# Reviewing a minibinder against a TolC family protein

Target, a TolC family protein from Paraburkholderia: MSGSNRPAATIGNAGGGSSTSRSSYVGIRVTIPFFEGFGSTYRIREARAQAELQEANVAETEQQVELNVWKSYEAVRAGAQTMLQTQALQENAGLAFDAAQARYKAGVAGIIELLHAQDALIAANHQRIATQSDWFVARLSLAASLGKLDLGQIQNR

Starting design, an 88-residue minibinder: DSAESEAEEKAKKNAEEVIDLAKDIEELLKFMSDDPETSKKAKKKIRKALKVLKKARRELKKNPKKYEEILDKVIDVRGDVKEDYLKD

Predicted starting complex, target first:
């Protein structure tokens, strides 16, 4: 602790003492540095404060990167589950439409039944295309977030 | 770059699905038009819808990136035909 110099003090008051120096000067010098000691203390405190700020900025950035990775991972996982559901829905709607078509050809169903069955197929296709698009975006976001995580870990080594 | 290439491949795949859906809708509309119980008014509206759907498929083949826009048009055209048919 530079403010704690001893005999330098003599010269003076503040604990950085030591001050010395003045007697020693005689030449030499020694100089001293107790003024530099005070200046060095101030510079050390400023440098430490800047380092602590930089460490906090790094930690915040790392937390943001990790949160983005988790958010992207959950979006990919949820999208995959939704894609399975929409694919099953499309398959079931297709089977229902095929059955309605067969009944129409056999004369036991009318056009309105075909329209309703096709409505379900159209809705399923619409949802599946939207889900595929969302899932694709989620995969790209995850890949990007993983690249940022790798860069952050390398810089922190 | 690779992300742009994947986006183009996705657009082509989705465009093909919209084209196939439009074709399925056209097939049902043709069944409706051939049904003797379908009114002359309904047949005229169905023919107009078939032309719109065929144009949409051609546009989508030229520009697969429009698959979302054209899907919305296809769904709207099909809903309009259903609504008009049920009024008959």
């Amino acid at each position: 602790m530079s403010g704690s110099n001893r005999p330098a003090a003599t010269i003076g008051n503040a604990g950085g003492g030591s001050s010395t120096s003045r007697s020693s000067y005689v030449g030499i010098r020694v100089t001293i540095p107790f003024f530099e000691g005070f200046g060095s203390t101030y510079r050390i405190r400023e440098a430490r404060a800047q380092a602590e700020l930089q460490e906090a900025n790094v930690a915040e950035t790392e937390q943001q990167v990790e949160l983005n990775v988790w958010k992207s991972y959950e979006a990919v996982r949820a999208g995959a589950q939704t894609m399975l559901q929409t694919q099953a829905l499309q398959e079931n709607a297709g089977l229902a439409f095929d059955a309605a078509q067969a009944r129409y050809k056999a004369g036991v169903a009318g056009i309105i039944e075909l329209l309703h069955a096709q409505d379900a197929l159209i809705a399923a296709n619409h949802q599946r295309i939207a889900t595929q698009s969302d899932w694709f975006v989620a995969r790209l976001s995850l890949a990007a977030s993983l690249g940022k995580l790798d860069l952050g870990q390398i810089q922190n080594r | 770059d690779s992300a742009e290439s994947e986006a183009e491949e996705k657009a082509k795949k989705n465009a093909e699905e919209v084209i196939d859906l439009a074709k399925d809708i056209e097939e049902l509309l043709k069944f409706m038009s051939d049904d003797p119980e379908t009114s002359k008014k309904a047949k005229k509206k169905i023919r107009k819808a078939l032309k719109v759907l065929k144009k949409a498929r051609r546009e989508l083949k030229k520009n697969p990136k429009k698959y979302e826009e054209i899907l919305d048009k296809v769904i709207d055209v099909r809903g309009d035909v259903k609504e008009d048919y049920l009024k008959d």

The site is a long helical surface. At one end, target Ile111, Leu114 and Leu115 form a hydrophobic patch near Phe97 and Tyr104. The middle sets polar Gln118 and Asp119 beside Ile122, and the far end presents Arg128, Ile129 and Phe136. The binder lays helices 1 and 3 along this surface. Residues numbered 90 or higher always belong to the target, and all others named here belong to the binder.

All structures and binding effects are model predictions, and experiments might show otherwise. Each variant is made from, and compared with, the best design so far, called the template.

## 1. Glu6Lys/Glu68Thr

Glu6Lys/Glu68Thr is predicted to be deleterious. Lys6 rests against target Phe136 as the glutamate does, while Thr68 loses a marginal contact with Ser133. These small changes do not explain the result, though the shift toward positive charge may matter.

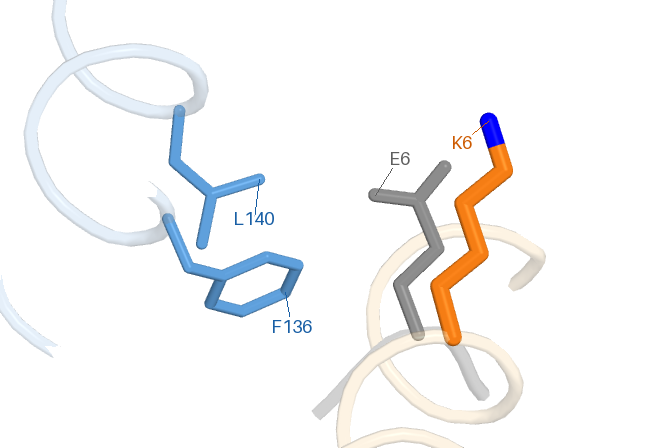
Glu6Lys near target Phe136 and Leu140, with the old side chain in gray, the new one in orange and target residues in blue. These views use one predicted model apiece and draw its polar contacts as dashes; the text follows the consensus of the predictions, so the two can differ.

## 2. Leu28Ala/Leu86Gln

With Leu28Ala/Leu86Gln, the modelled interface deteriorates sharply. Leu28 nestles among target Leu114, Leu115 and Gln118, whereas alanine only grazes Gln118. Gln86 also gives up the contact with Ile112. Lost hydrophobic packing probably outweighs the new contacts that binder Glu27 and Phe31 make around target Gln101.

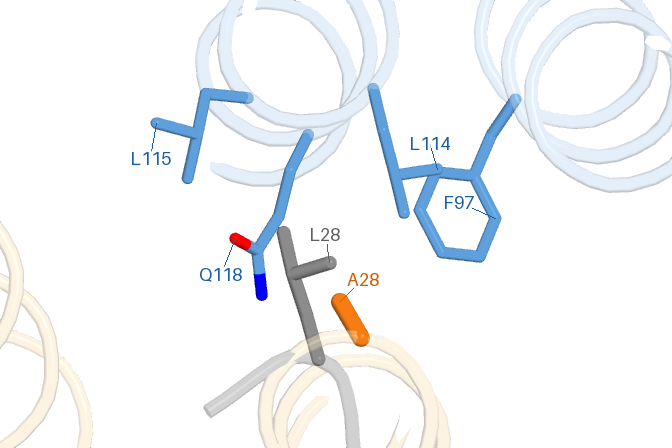
Leu28Ala among target Phe97, Leu114, Leu115 and Gln118.

## 3. Arg78Phe/Lys82Asn

Arg78Phe/Lys82Asn is predicted to be strongly deleterious. In the template, Arg78 hydrogen-bonds to target Gln118 and the Leu115 backbone and lies against Ile122, and both Arg78 and Lys82 form salt bridges with Asp119. The variant cannot be placed reliably on the target, plausibly because this polar network is dismantled.

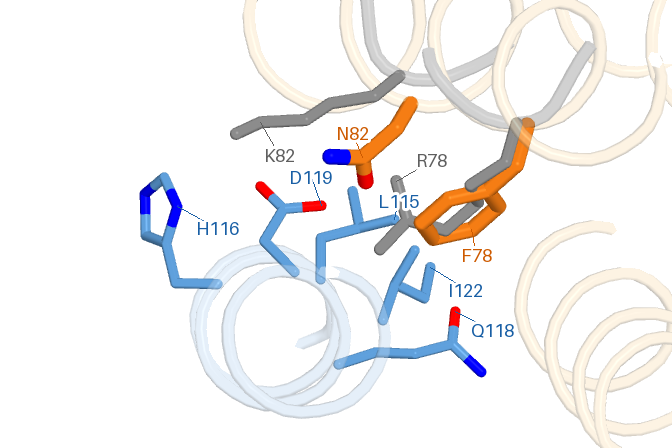
Arg78Phe/Lys82Asn overlaid on the template's pose, near target Leu115, Gln118 and Asp119.

## 4. Ala7Gly/Leu28Tyr

The modelled interface deteriorates greatly with Ala7Gly/Leu28Tyr. Ala7 normally meets target Phe136, and Leu28 the patch around Leu114, but no dependable binding mode emerges here. Tyrosine may be too bulky, or glycine may destabilize helix 1.

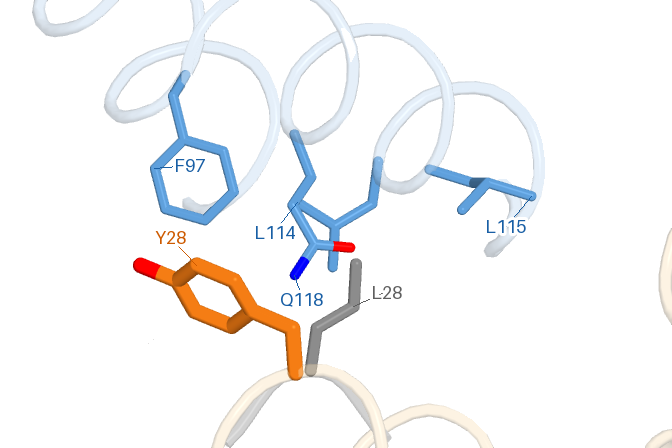
Leu28Tyr beside target Phe97, Leu114, Leu115 and Gln118.

## 5. Arg78Ala/Lys82Arg

Arg78Ala/Lys82Arg is predicted to be highly deleterious, leaving the binder's position uncertain. Arg82 could in principle still pair with target Asp119, but alanine cannot make the side-chain hydrogen bonds of Arg78. A positive charge at position 82 alone seems insufficient.

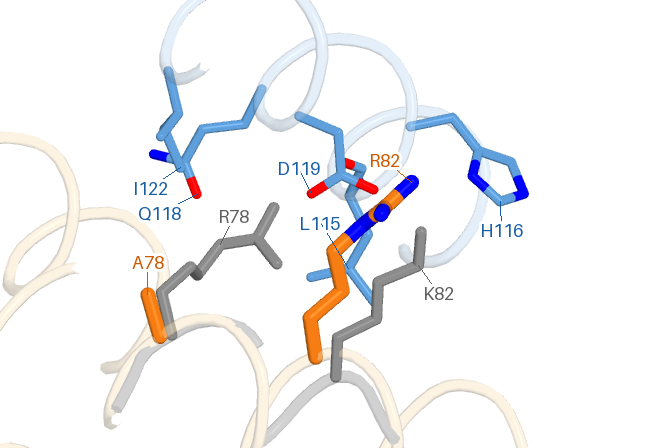
Arg78Ala/Lys82Arg superimposed on the template's pose, facing target Gln118, Asp119 and Ile122.

## 6. Ile25Tyr/Tyr85Phe

Ile25Tyr/Tyr85Phe makes the modelled interface deteriorate severely, and no trustworthy complex is found. In the template, Ile25 touches target Ile122, and Tyr85 covers Ile111 and Leu115. Crowding by Tyr25 seems a likelier cause than the missing hydroxyl at position 85, but the two are not separated.

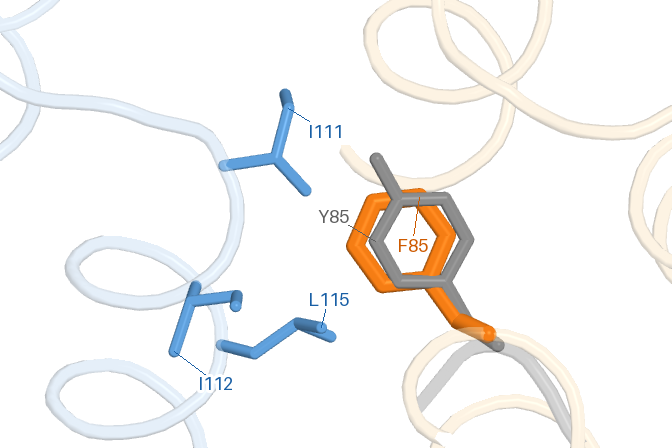
Tyr85Phe laid onto the template's pose, beside target Ile111, Ile112 and Leu115.

## 7. Ala3Gln/Leu21Val

Ala3Gln/Leu21Val is predicted to be neutral and is not retained. Position 3 stays peripheral, brushing target Leu140 and now Ala143. Valine at position 21 contacts Asn125 in place of Ile122, suggesting that a smaller hydrophobic side chain is tolerated.

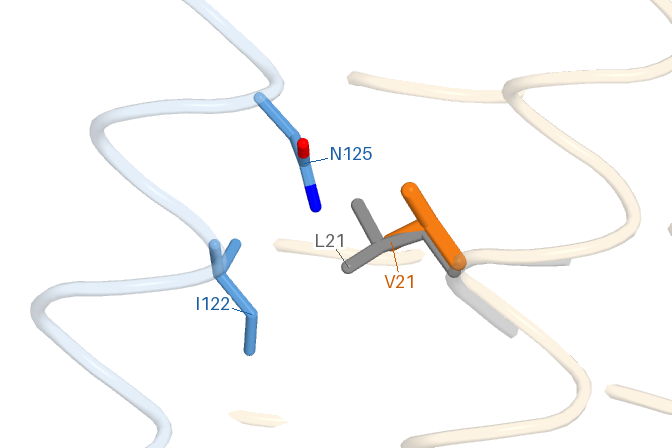
Leu21Val with target Ile122 and Asn125.

## 8. Ala7Asp/Ile25Tyr

Under Ala7Asp/Ile25Tyr, the modelled interface deteriorates sharply, and the binder has no reliable placement. Aspartate puts a charge where alanine meets target Phe136, and tyrosine again replaces the isoleucine facing Ile122. The repeat casts suspicion on Tyr25 without isolating it.

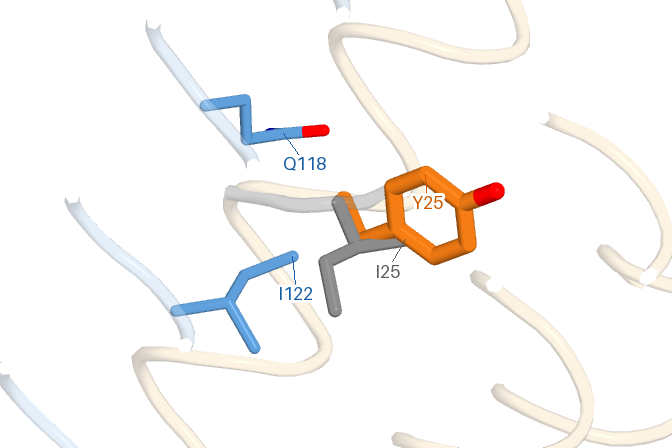
Ile25Tyr overlaid on the template's pose, near target Gln118 and Ile122.

## 9. Lys10Arg/Tyr67Leu

Lys10Arg/Tyr67Leu is predicted to be strongly deleterious, with no well-defined binding mode. In the template, Lys10 leans on target Phe136, while Tyr67 contacts Ile129 and hydrogen-bonds to Ser133. Losing the tyrosine's reach and hydroxyl may be responsible, though Arg10 could contribute.

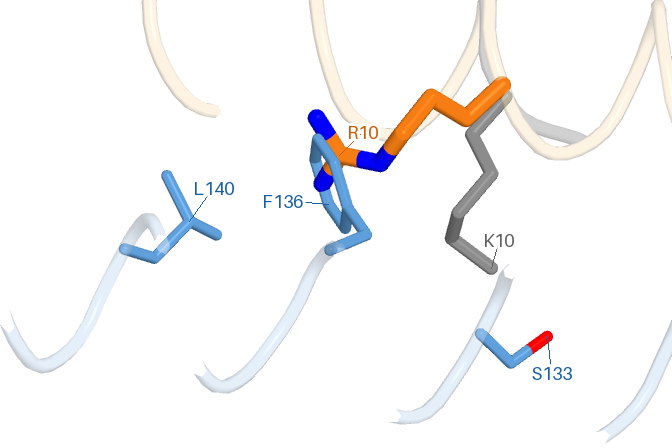
Lys10Arg superimposed on the template's pose, beside target Ser133, Phe136 and Leu140.

## 10. Glu17Arg/Arg78Ile

The modelled interface deteriorates greatly with Glu17Arg/Arg78Ile, and the arrangement of the complex becomes uncertain. Glu17 pairs with target Arg128, so arginine there probably brings repulsion. Isoleucine, meanwhile, cannot reproduce the polar bonds from Arg78 to Leu115, Gln118 and Asp119.

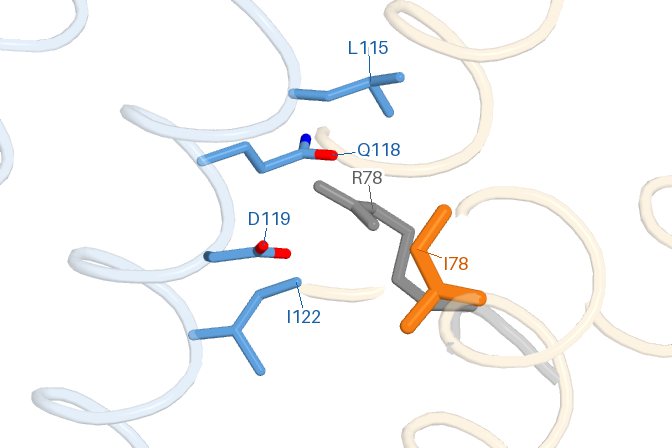
Arg78Ile laid onto the template's pose, among target Leu115, Gln118, Asp119 and Ile122.

## 11. Leu28Ile/Lys87Ser

Leu28Ile/Lys87Ser is predicted to be beneficial and becomes the template. Ile28 keeps target Leu114 and Gln118 and exchanges Leu115 for Phe97, while position 87 makes no lasting contact in either form. Elsewhere, binder Asn14 and Glu17 gain hydrogen bonds to target Arg128 and Gln90 respectively, and Leu21 reaches Leu121, although Met32 and Tyr85 lose Leu115. The branched isoleucine may seat helix 1 more favorably, but Ser87 could also play a part.

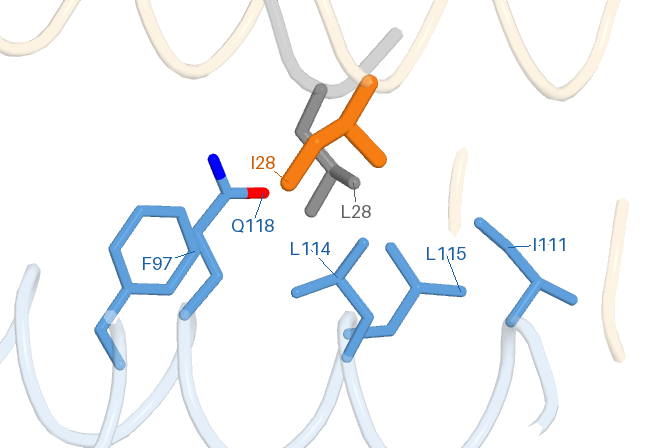
Leu28Ile among target Phe97, Leu114, Leu115 and Gln118.

## 12. Asp24Ser/Glu27Thr

With Asp24Ser/Glu27Thr, the modelled interface improves, and both replacements join the template. Ser24 keeps the aspartate's contact with target Phe97 and restores a backbone hydrogen bond to Gln118 seen in the starting design. Glu27 skims Gln101 and Lys105, and Thr27 only Gln101. Smaller, uncharged residues may sit more comfortably along this partly aromatic edge.

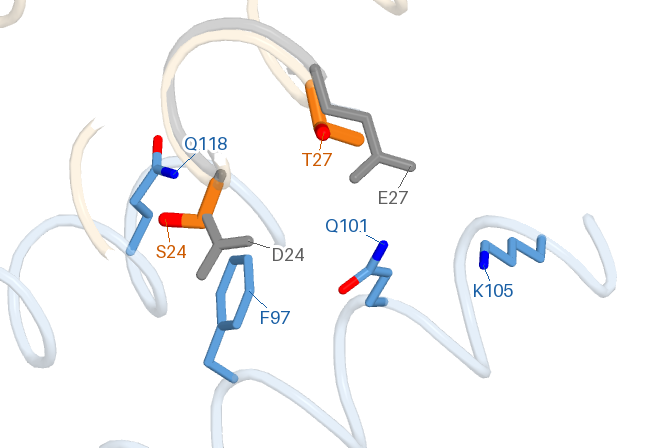
Asp24Ser/Glu27Thr facing target Phe97, Gln101, Lys105 and Gln118.

## 13. Glu17Ile/Val18Ser

Glu17Ile/Val18Ser is predicted to be deleterious. Ile17 lies against target Asn125 and Arg128 but forfeits the salt bridge to Arg128 and the hydrogen bond to Gln90. Position 18 hardly reaches Ile129 either way. Binder Asn14 also loses its bonds to Arg128 and Gln132, and these polar losses appear to outweigh gains elsewhere.

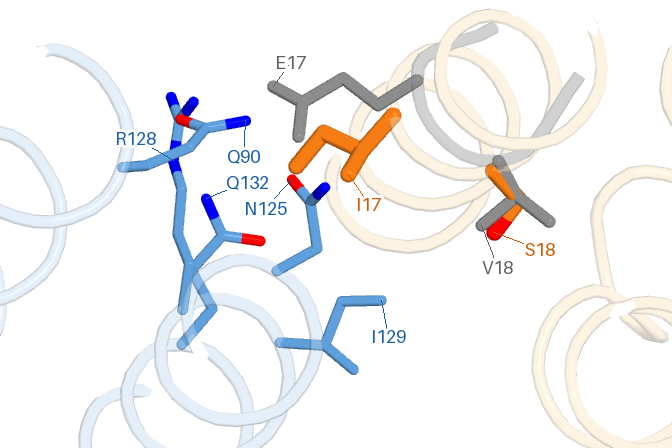
Glu17Ile/Val18Ser near target Gln90, Asn125, Arg128 and Ile129.

## 14. Ala7Leu/Lys10Leu

Ala7Leu/Lys10Leu leaves the modelled interface essentially unchanged, so the template stands. Leu7 reaches target Phe136, which Ala7 no longer contacts, and Leu10 takes over the lysine's contact with Gln132. Extra hydrophobic surface at this end seems to add little.

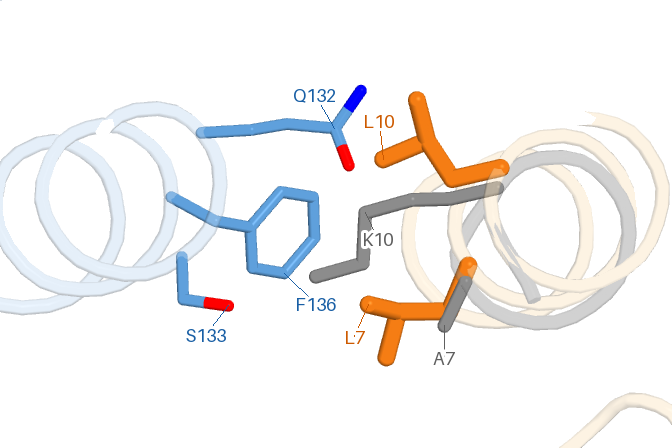
Ala7Leu/Lys10Leu beside target Gln132, Ser133 and Phe136.

## 15. Glu59Gln/Arg78Tyr

Glu59Gln/Arg78Tyr is predicted to be neutral and is not carried forward. Position 59, on helix 2, has no stable target contact. Tyr78 preserves the hydrogen bond to the target Leu115 backbone and the packing against Gln118 and Ile122. It loses the bond to Gln118 and trades the Asp119 salt bridge for a hydrogen bond. On this template, reach and hydrogen bonding may matter more than charge.

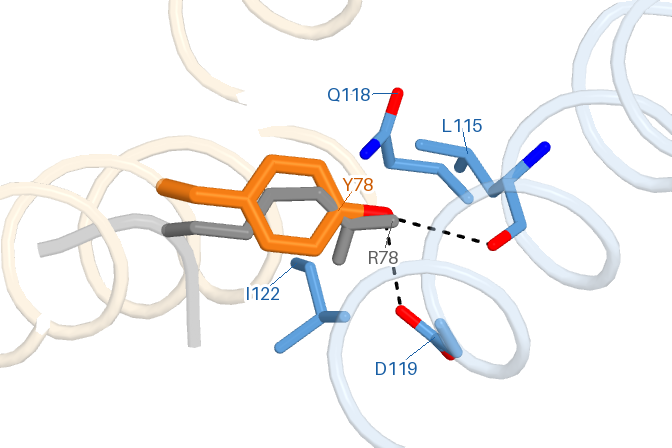
Arg78Tyr among target Leu115, Gln118, Asp119 and Ile122.

## 16. Leu21Glu/Arg78Leu

With Leu21Glu/Arg78Leu, the modelled interface deteriorates severely and the binder shifts. Glu21 retains target Ile122 but loses Leu121 and Asn125. Leu78 merely rests on Asp119, without polar bonds, and binder Ser24 lets go of Phe97 and Gln118. Both a charge against hydrophobic residues and the missing hydrogen bonds are plausible causes.

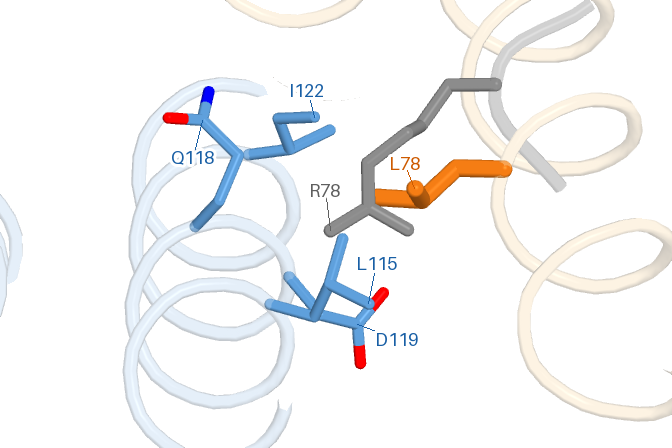
Arg78Leu with target Leu115, Gln118, Asp119 and Ile122.

## 17. Glu6Gln/Leu86Trp

Glu6Gln/Leu86Trp is predicted to be deleterious. In this template Glu6 forms a salt bridge with target Arg139, which glutamine reduces to a glancing contact. Trp86 engages Ile112 more fully than leucine does, so the lost charge pair is the more evident explanation, though not a proven one.

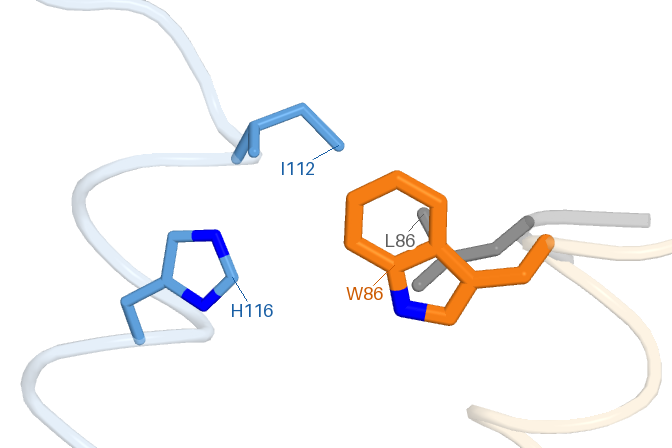
Leu86Trp beside target Ile112 and His116.

## 18. Asn14Ala/Phe31Lys

The modelled interface deteriorates sharply with Asn14Ala/Phe31Lys. Alanine loses the asparagine's hydrogen bonds to target Arg128 and Gln132 and its contact with Ile129. Lys31 still meets Tyr104 but, unlike phenylalanine, misses Leu114. Helix 1 probably loosens at two separate points, despite new contacts with target Phe136 and Ile112.

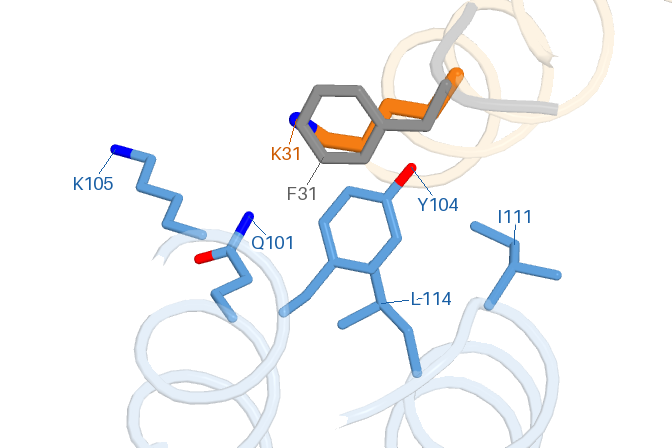
Phe31Lys near target Tyr104, Lys105, Ile111 and Leu114.

## The resulting design

The best design is variant 12: DSAESEAEEKAKKNAEEVIDLAKSIETILKFMSDDPETSKKAKKKIRKALKVLKKARRELKKNPKKYEEILDKVIDVRGDVKEDYLSD

It carries Asp24Ser/Glu27Thr/Leu28Ile/Lys87Ser. Its modelled interface improves greatly over the start and is predicted with confidence.

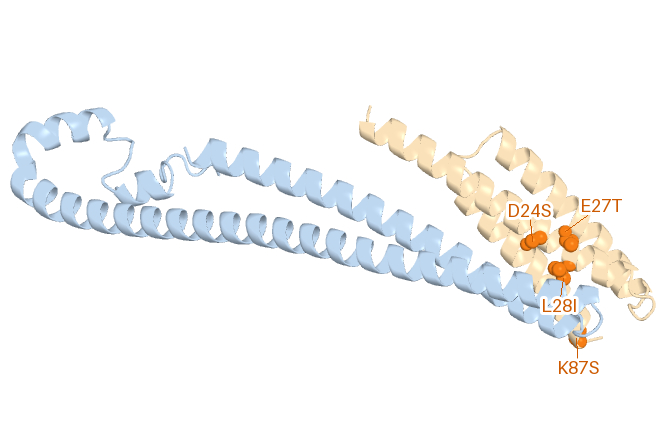
The final complex, with the target in pale blue, the binder in pale orange and side chains that differ from the start as orange spheres.

## What this target wants

Because the replacements come in pairs, preferences at single positions are inferences. On binder helix 1, the predictions favor medium-sized aliphatic side chains at 21 and 25 near target Ile122, isoleucine at 28 against Phe97 and Leu114, and phenylalanine at 31 against Tyr104. Small, uncharged residues suit 24 and 27. Toward the far end, they favor polar partners: Asn14 for target Arg128 and Gln132, Glu17 for Arg128 and Gln90, and Glu6 for Arg139.

On helix 3, they favor a long hydrogen-bond donor at 78, arginine or tyrosine, reaching the target Leu115 backbone and Asp119, with Lys82 alongside. Binder Tyr67, Leu71, Ile75 and Tyr85, together with Met32 on helix 1, supply further packing.

The predictions disfavor variants with a purely hydrophobic residue at 78, tyrosine at 25 or 28, alanine at 28, a charge at 21 or 31, or loss of the polar contacts at 6, 14 and 17.